Designing a nanobody against a BlaI/MecI/CopY family regulator

The target was a BlaI/MecI/CopY family transcriptional regulator from Planosporangium, or possibly one domain of it: MLDQASPTKADLERDVISMLASGDQPMTLEQVRERLGRTVMATTVMAVLNRLLEQGLARCEWVGRSCLYTAAPDRAELAAGRIRAVLDAGGDRRAVLTRFVAMLPPDAERVLIDLLRQGHPELADGR

The starting nanobody, numbered sequentially along its chain, was: EVQLVESGGGVVQPGGSLRLSCVASRIISGIKLMAWYRQTPGNQRDWLATILSSGSTGYADSVKGRFTVSRDNAKNTVYLQMNSLRPEDTALYYCRDEKTGYWGQGTLVTVSS

Structure prediction before any mutation:
């Protein structure tokens, strides 16, 4: 009942983009609203989604009269850029990368290994 | 190292109740945007419930009114209270940190007479 702060539009935007980015499938406005809860007005959800579209953080593909929302591909590029900036900030890059790799869950670790091998065929040891 | 550990699964009669817990064992800027999913063999994981950063909650129609998600920030724990359980609720239940995309290992719930 008692909240320290009511959700701001910015809070909802962060939650919505996280949901779109982590989801495997596109969502309609109604599906987004369902996950946010019925107390969030449909007009609020629409405003949040429109702002994400304007910022280039989400995409909308029309299927009939419904828009299917996804996280924009540029979100991954933006996140990758932030990772690079952290590595370039003058800290101990080797130590940071060592700890980052140790934190990876198994599925992410496998993806990373596969990606590195794609960029460096000599590392693949397929022969 | 981020770990989400679900617990509280078990075998229960139809109409019974269970409470699942999901504990975060590392600091993830607090447990802010968390969700519960379930999976039956051969199927995709189905979304059940979300608790937002604000504390507001959303539910899939299949569980609305029967399941309740809650959060205890002091314990870094998210709960799923499951009431009026049915045989079709039998599944492996997962929590997920929606900000990071990390999954727990799952806890099995079996509802059978």
């Amino acid at each position: 009942m008692l909240d320290q702060a009511s959700p701001t539009k910015a809070d909802l935007e962060r939650d919505v983009i996280s949901m779109l980015a982590s989801g495997d499938q596109p969502m309609t406005l109604e599906q987004v609203r369902e996950r946010l809860g019925r107390t969030v007005m449909a007009t609020t959800v629409m405003a949040v989604l429109n702002r994400l579209l304007e910022q280039g953080l989400a995409r909308c593909e029309w299927v009939g009269r419904s828009c299917l929302y996804t996280a924009a591909p540029d979100r991954a590029e933006l996140a990758a850029g932030r990772i690079r900036a952290v590595l370039d900030a003058g800290g101990d890059r080797r130590a940071v990368l060592t700890r980052f790799v140790a934190m990876l869950p198994p599925d992410a670790e496998r993806v990373l290994i596969d990606l590195l091998r794609q960029g460096h065929p000599e590392l693949a040891d397929g022969r | 190292e981020v770990q989400l550990v679900e617990s509280g699964g078990g075998v229960v009669q139809p109409g019974g109740s269970l409470r699942l817990s999901c504990v975060a064992s590392r600091i993830i800027s607090g447990i802010k945007l968390m969700a519960w999913y379930r999976q039956t063999p051969g199927n995709q994981r189905d979304w059940l419930a979300t608790i937002l950063s604000s504390g507001s909650t959303g539910y899939a129609d299949s569980v609305k009114g029967r399941f309740t998600v809650s959060r205890d920030n002091a314990k870094n724990t998210v709960y799923l209270q499951m009431n009026s359980l049915r045989p079709e609720d039998t599944a492996l239940y997962y929590c997920r940190d929606e900000k990071t995309g990390y999954w727990g290992q799952g806890t099995l719930v079996t509802v059978s007479s």

All structures and effects described here came from computation, and none was measured in an experiment.

Step 1. G58Q+Y102V, in the nanobody's CDR2 and CDR3, was predicted to be deleterious. Neither the starting design nor this variant could be placed reliably on the target, so no contacts could explain the difference. The starting design remained the current lead.

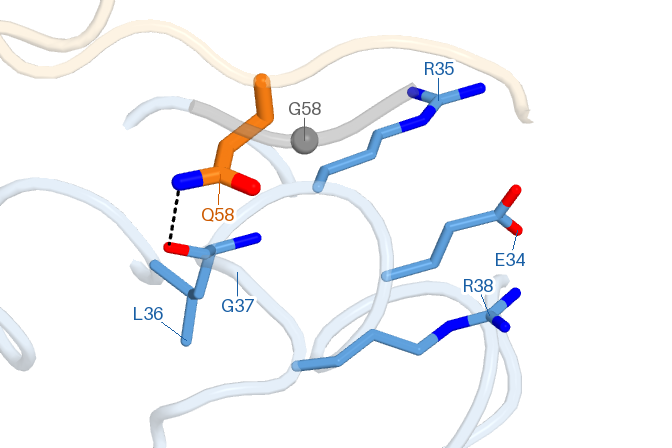
G58Q near target residues E34 to R38, with the old side chain gray, the new one orange and the target's residues blue, as in all close-ups. Only one of the repeated predictions is pictured each time, with dashes for its possible hydrogen bonds; a bond that most other predictions lack is treated as absent in the text.

Step 2. L33M+S56K+Y102F, one replacement in each CDR, was predicted to diminish binding. The nanobody's position on the target was still uncertain, and the variant was dropped.

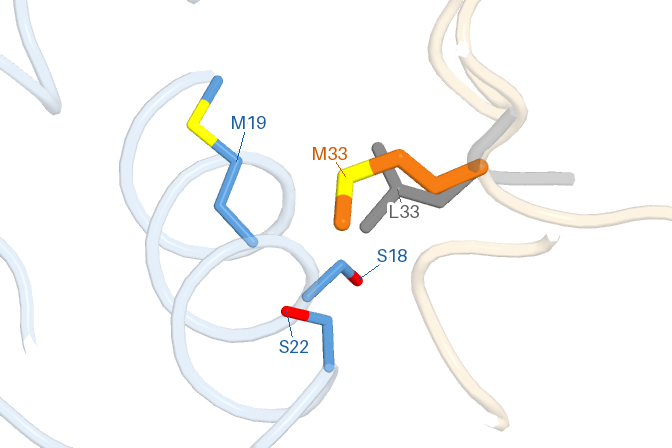
L33M near target S18, M19 and S22, with the old binder laid onto the new pose.

Step 3. T57H+E98K was predicted to be deleterious. It put an imidazole into CDR2 and reversed a charge in CDR3, but yielded no dependable complex to interpret, and it was not kept.

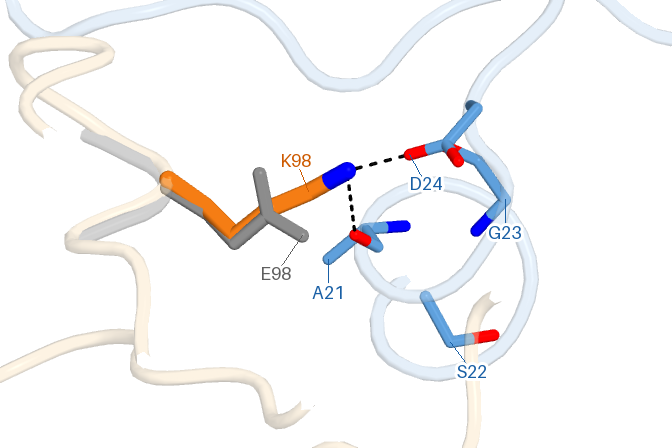
E98K near target A21 to D24, with the old binder laid onto the new pose.

Step 4. With T50Y+S54I+S56Q, binding was predicted to diminish. These larger CDR2 side chains left the docking unresolved, so the starting design stayed in place.

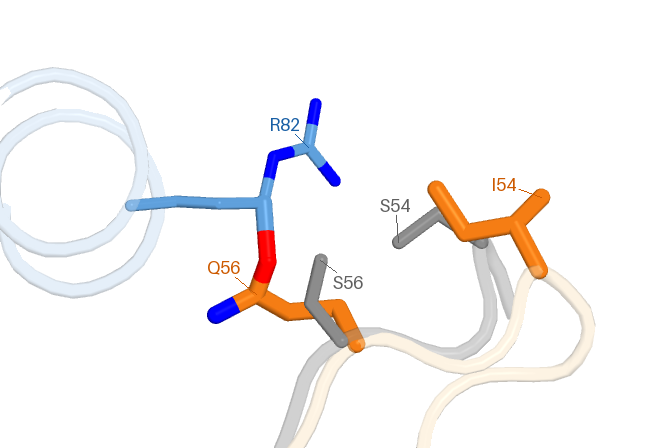
S54I+S56Q near target R82, with the old binder laid onto the new pose.

Step 5. S56L+R96K+K99D was predicted to boost binding and became the current lead. A defined complex emerged, with L56 in CDR2 resting against target P7, a natural nonpolar pairing. In CDR3, K96 hydrogen-bonded to the backbone of target S22, and D99 to target S18. Exchanging lysine for aspartate may have suited a helix that also carries the positive R14, though the credit could not be divided among the replacements.

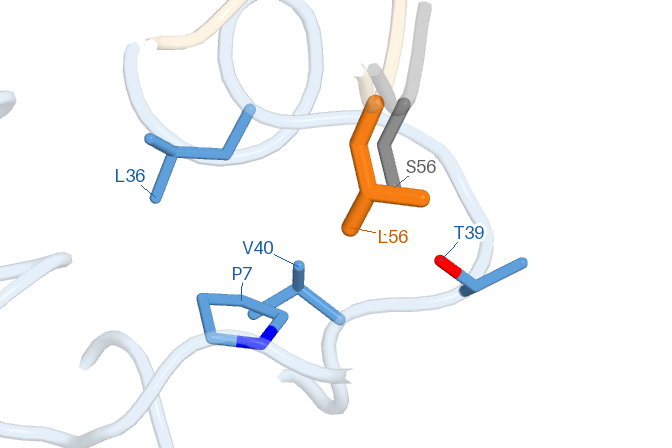
S56L with target P7, L36, T39 and V40.

Step 6. G55Y+E98H+D99Q was predicted to be strongly deleterious and was discarded. In the current lead, G55 grazed target Q4, while E98 and D99 hydrogen-bonded to target S22 and S18. The variant had no reliable docking. Removing both CDR3 carboxylates could have been responsible, as could forcing a ring into a glycine position in CDR2.

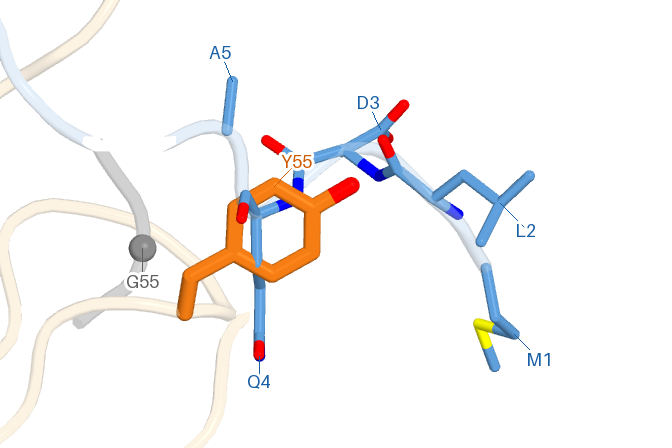
G55Y near target M1 to A5, with the variant laid onto the earlier design's pose.

Step 7. Y59S+E98Y was predicted to boost binding greatly and was carried forward. Position 98 traded its hydrogen bond to target S22 for packing against target M19, whose flexible, nonpolar side chain is a good partner for an aromatic ring. Position 59 only brushed target E34, before and after. Salt bridges also appeared from nanobody D61 to target R38 and from nanobody D99 to target R14, so the gain may have reflected better seating of the whole interface.

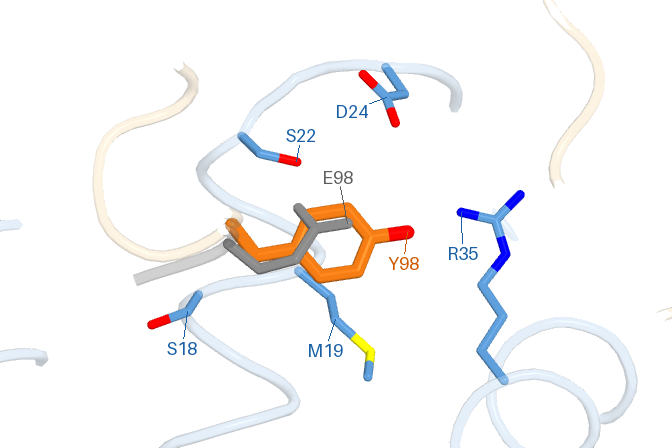
E98Y with target S18, M19, S22, D24 and R35.

Step 8. S54G+T57V+D99Q was predicted to be deleterious, leaving the current lead unchanged. D99 had formed a salt bridge with target R14, a hydrogen bond to S18 and a backbone hydrogen bond to R82, whereas neutral Q99 held no lasting contact. Positions 54 and 57 stayed marginal. Nanobody Y98 gained packing against target S22, but the D61 bridge to target R38 and a hydrogen bond from nanobody Q44 to target Q25 disappeared. Losing the aspartate seemed the likeliest cause.

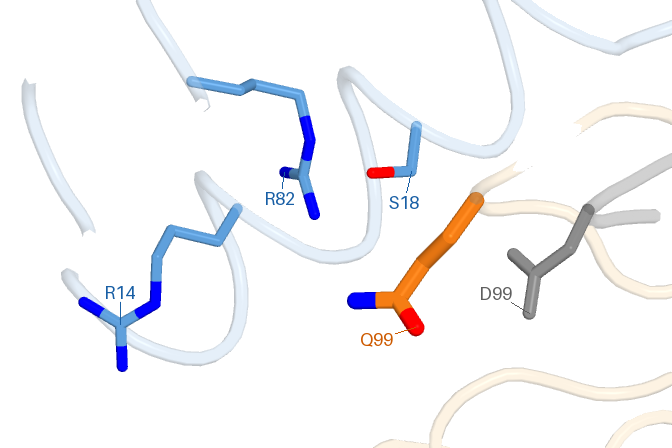
D99Q with target R14, S18 and R82.

Step 9. For G58Y+Y98Q+D99Q, the prediction was sharply diminished binding, and it was set aside. The variant no longer settled on the target. It lacked both the ring that lay against target M19 and the carboxylate that paired with target R14. It also added bulk where G58 had skimmed target E34, R35 and G37.

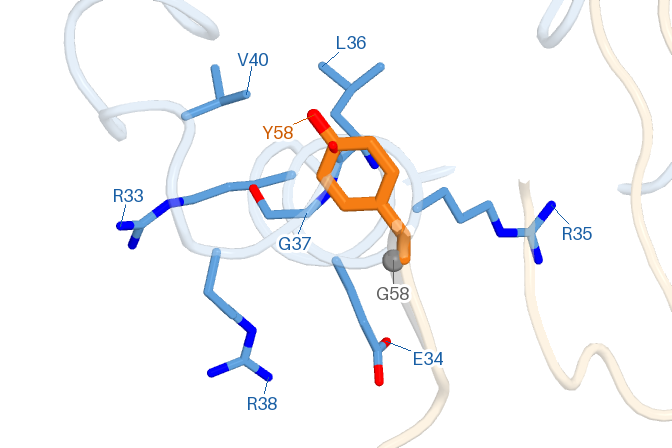
G58Y near target R33 to R38, with the variant laid onto the earlier design's pose.

Step 10. K32R+S59I+G101A was predicted to be beneficial and became the current lead. K32 in CDR1 had made no stable contact, but R32 formed a salt bridge with target D15, hydrogen-bonded to S18 and lay against R14 despite their shared charge. Arginine's broad, flat guanidinium group can serve several partners in a way that lysine's amine cannot. A101 added packing against target S22, while I59 still only brushed E34. Nanobody T50 and Y98 gained packing against target R35 and S18, respectively. Together, these additions apparently outweighed the hydrogen bonds lost from nanobody S53 to target D15 and from nanobody Q44 to target Q25.

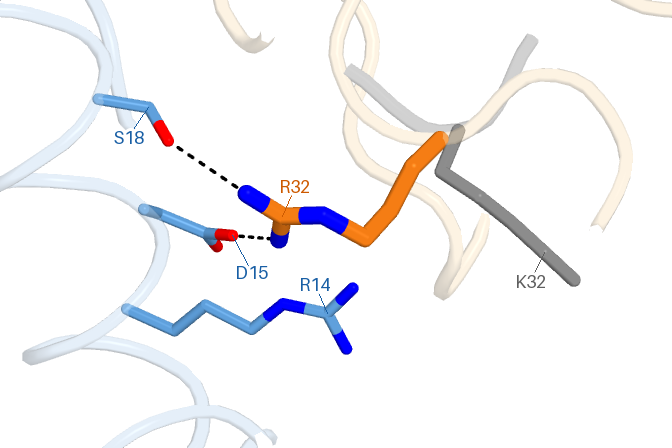
K32R with target R14, D15 and S18.

Step 11. T50A+I59L+A101F was predicted to be strongly deleterious and was not kept. No dependable complex remained. Shortening T50 may have removed support for target R35, and phenylalanine may have been too large where A101 met target S22. The change at position 59, which had made little contact, was a less obvious suspect.

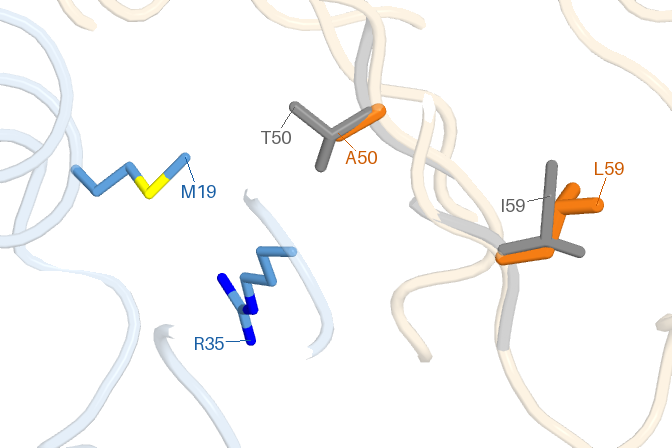
T50A+I59L near target M19 and R35, with the variant laid onto the earlier design's pose.

Step 12. Y98F+D99S was predicted to diminish binding greatly and was dropped. F98 still lay against target S18 and M19 and reached S22, but without a hydroxyl it lost tyrosine's hydrogen bond to target R35. S99 kept neither of the aspartate's links to target S18 and R82, and nanobody R32 let go of target R14 and D15. New contacts from nanobody S53, S54 and D61 did not compensate, suggesting that ring packing was not enough without the surrounding polar network.

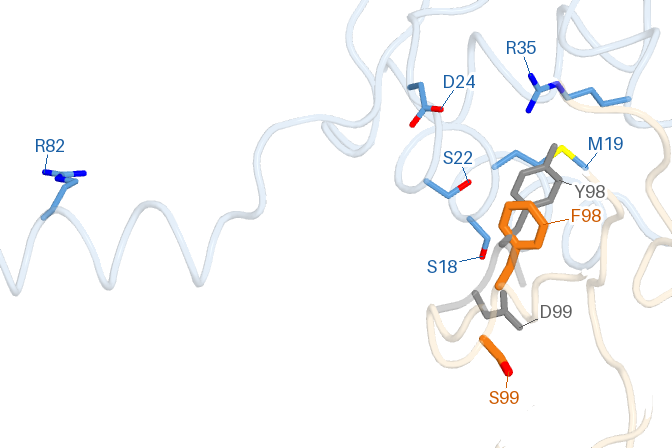
Y98F+D99S with target S18, M19, S22, D24, R35 and R82.

Step 13. L33F+T50G+Y98F was predicted to be highly deleterious, so the current lead stood. The variant could not be docked with confidence. L33 had fitted against target D15 and M19, where a ring may have been too bulky. Both T50 and the Y98 hydroxyl had engaged target R35, so removing them together plausibly left that arginine poorly held.

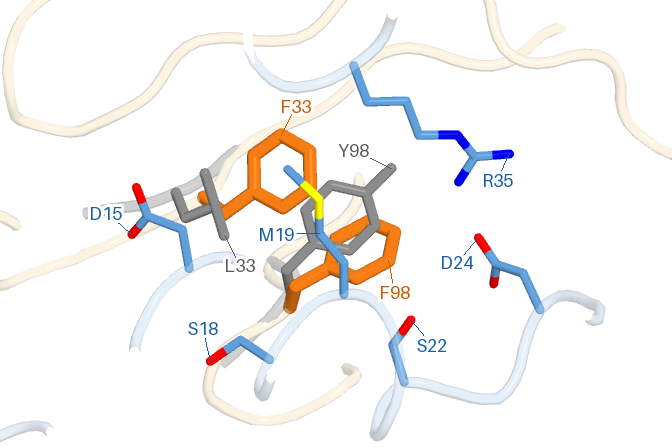
Y98F+L33F near target D15, S18, M19 and R35, with the variant laid onto the earlier design's pose.

Step 14. T57L+G58Q+D99Q was predicted to diminish binding sharply and was discarded. Q58 pressed against target R35 and L36, but L57 and Q99 made no steady contact, and the nanobody shifted. Nanobody S53 regained hydrogen bonds to target D15 and K96 leaned on target S22, while R32 lost its hold on target R14 and D15. The new CDR2 packing may have come at the price of displacing more valuable interactions.

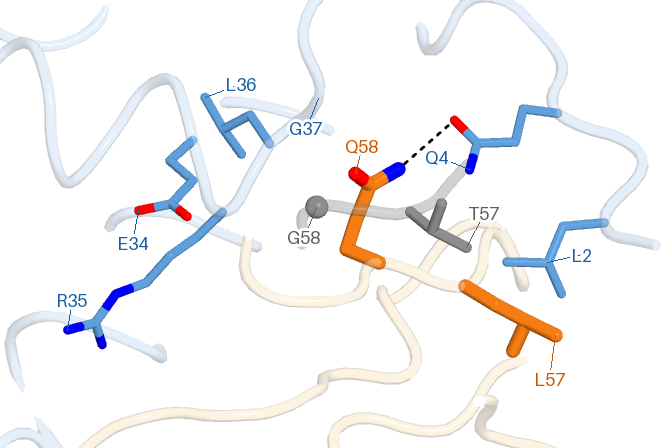
G58Q+T57L with target L2, Q4 and E34 to G37.

Step 15. A strongly deleterious effect was predicted for I59T+Y98S+D99S, which was not carried forward. Its placement on the target was uncertain. Serines were probably too short to replace either the tyrosine spanning target S18, M19 and R35 or the aspartate beside it.

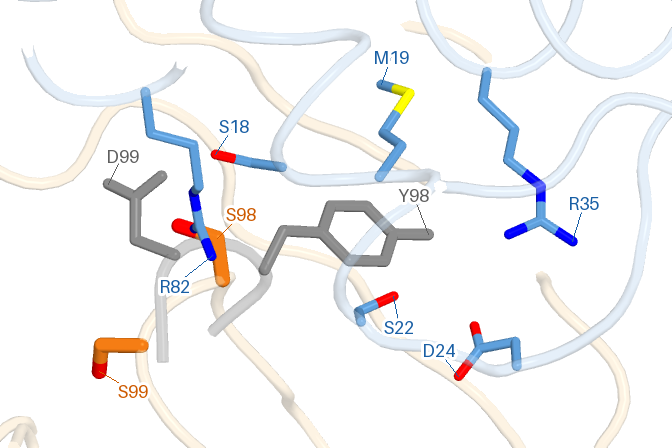
Y98S+D99S near target S18, M19, R35 and R82, with the variant laid onto the earlier design's pose.

Step 16. S54Q+T57Y+G58K was predicted to diminish binding greatly and was dropped. The original CDR2 residues had only skimmed the target, S54 at Q4 and the other two along E34 to G37, yet enlarging them left no reliable complex. Their light contact may have reflected limited room, and K58 could also have been repelled by target R35 or R38.

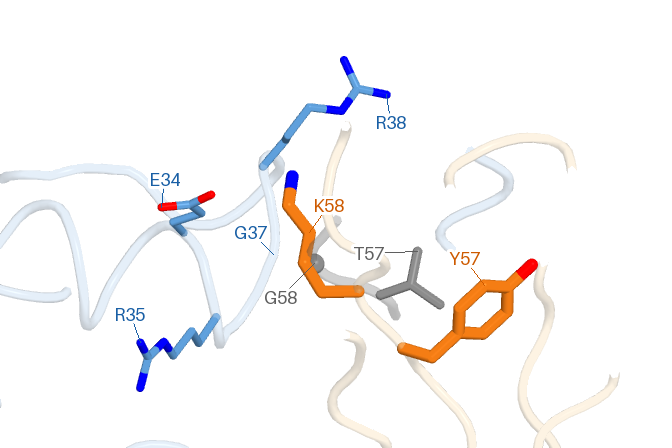
G58K+T57Y with target E34, R35, G37 and R38.

Step 17. L56V+Y98H was predicted to be strongly deleterious, and the current lead was retained. V56 preserved the packing against target P7. H98 still met target S18 and formed hydrogen bonds with S22, but it lost M19 and R35, while nanobody R32 lost its hydrogen bond to target S18. The smaller, more polar ring appeared to be a poor substitute for tyrosine, although the valine could have contributed.

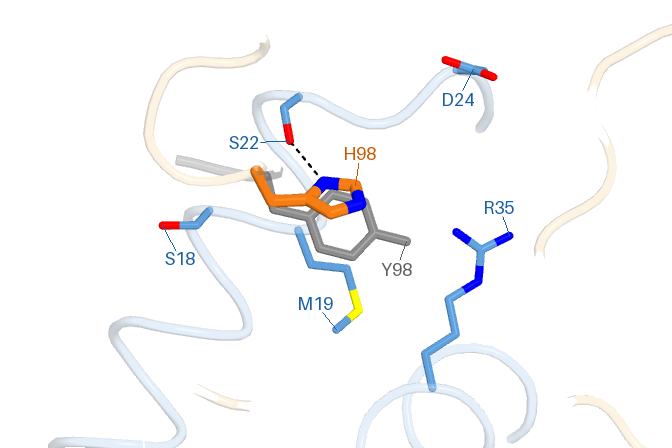
Y98H with target S18, M19, S22, D24 and R35.

Step 18. R32K+L56S+Y98E, which restored three starting residues, was predicted to diminish binding greatly and was not kept. K32 made none of arginine's contacts, S56 merely grazed target P7 and L36, and E98 offered only a hydrogen bond to target S22. Nanobody Y37 and K96 also lost their links to target D24, as did D99 to target R82, suggesting that these contacts supported one another.

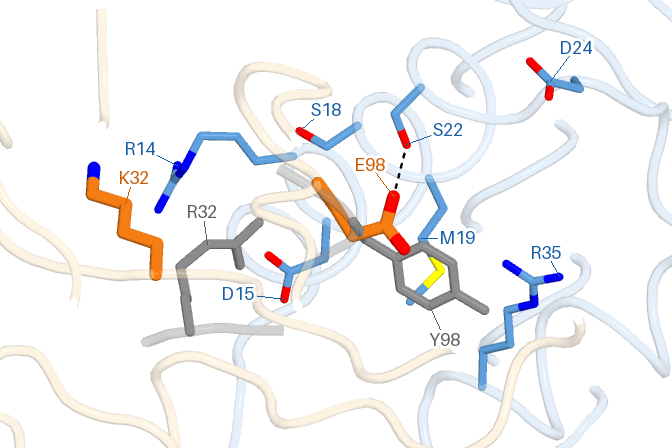
Y98E+R32K with target R14, D15, S18, M19, S22, D24 and R35.

The best design was the one from step 10, carrying K32R+S56L+Y59I+R96K+E98Y+K99D+G101A. It had a confidently modelled interface and was predicted to bind far better than the start: EVQLVESGGGVVQPGGSLRLSCVASRIISGIRLMAWYRQTPGNQRDWLATILSSGLTGIADSVKGRFTVSRDNAKNTVYLQMNSLRPEDTALYYCKDYDTAYWGQGTLVTVSS

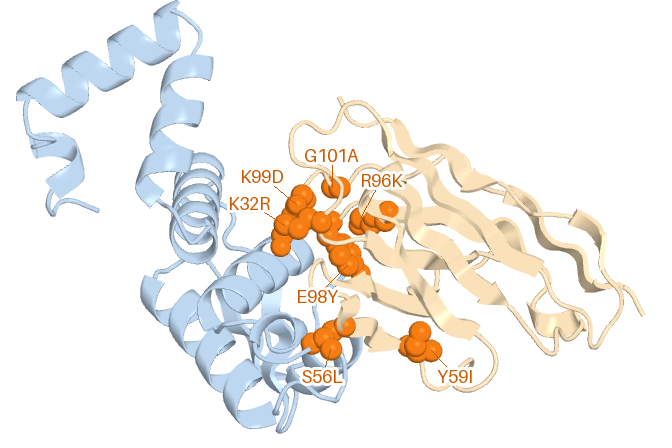
The final complex, with the target pale blue, the binder pale orange and side chains that differ from the start as orange spheres.

The predictions favored a binder that covered the target's helix from R14 to S22 while also holding D24 and R35. At the centre, they favored nanobody Y98, with a ring for target S18 and M19 and a hydroxyl for R35. They also favored D99 for hydrogen bonding to target S18, and R32 for reaching target D15 and S18. Nanobody L33 and A101 supplied compact nonpolar packing along the same helix, and L56 covered target P7.

Around that core, nanobody K96 and Y37 engaged target D24, and D61 paired with target R38. Nanobody Y37, W47 and T50 met target R35, while L52 lay against L36.

The predictions disfavored every variant that replaced Y98 or D99, as well as those that enlarged G55, T57 or G58, or shrank T50. Because replacements always came in groups, these preferences were inferences. The pattern was to keep CDR2 compact where it skimmed the target, and to avoid new contacts that came at the expense of the network around Y98, D99 and R32.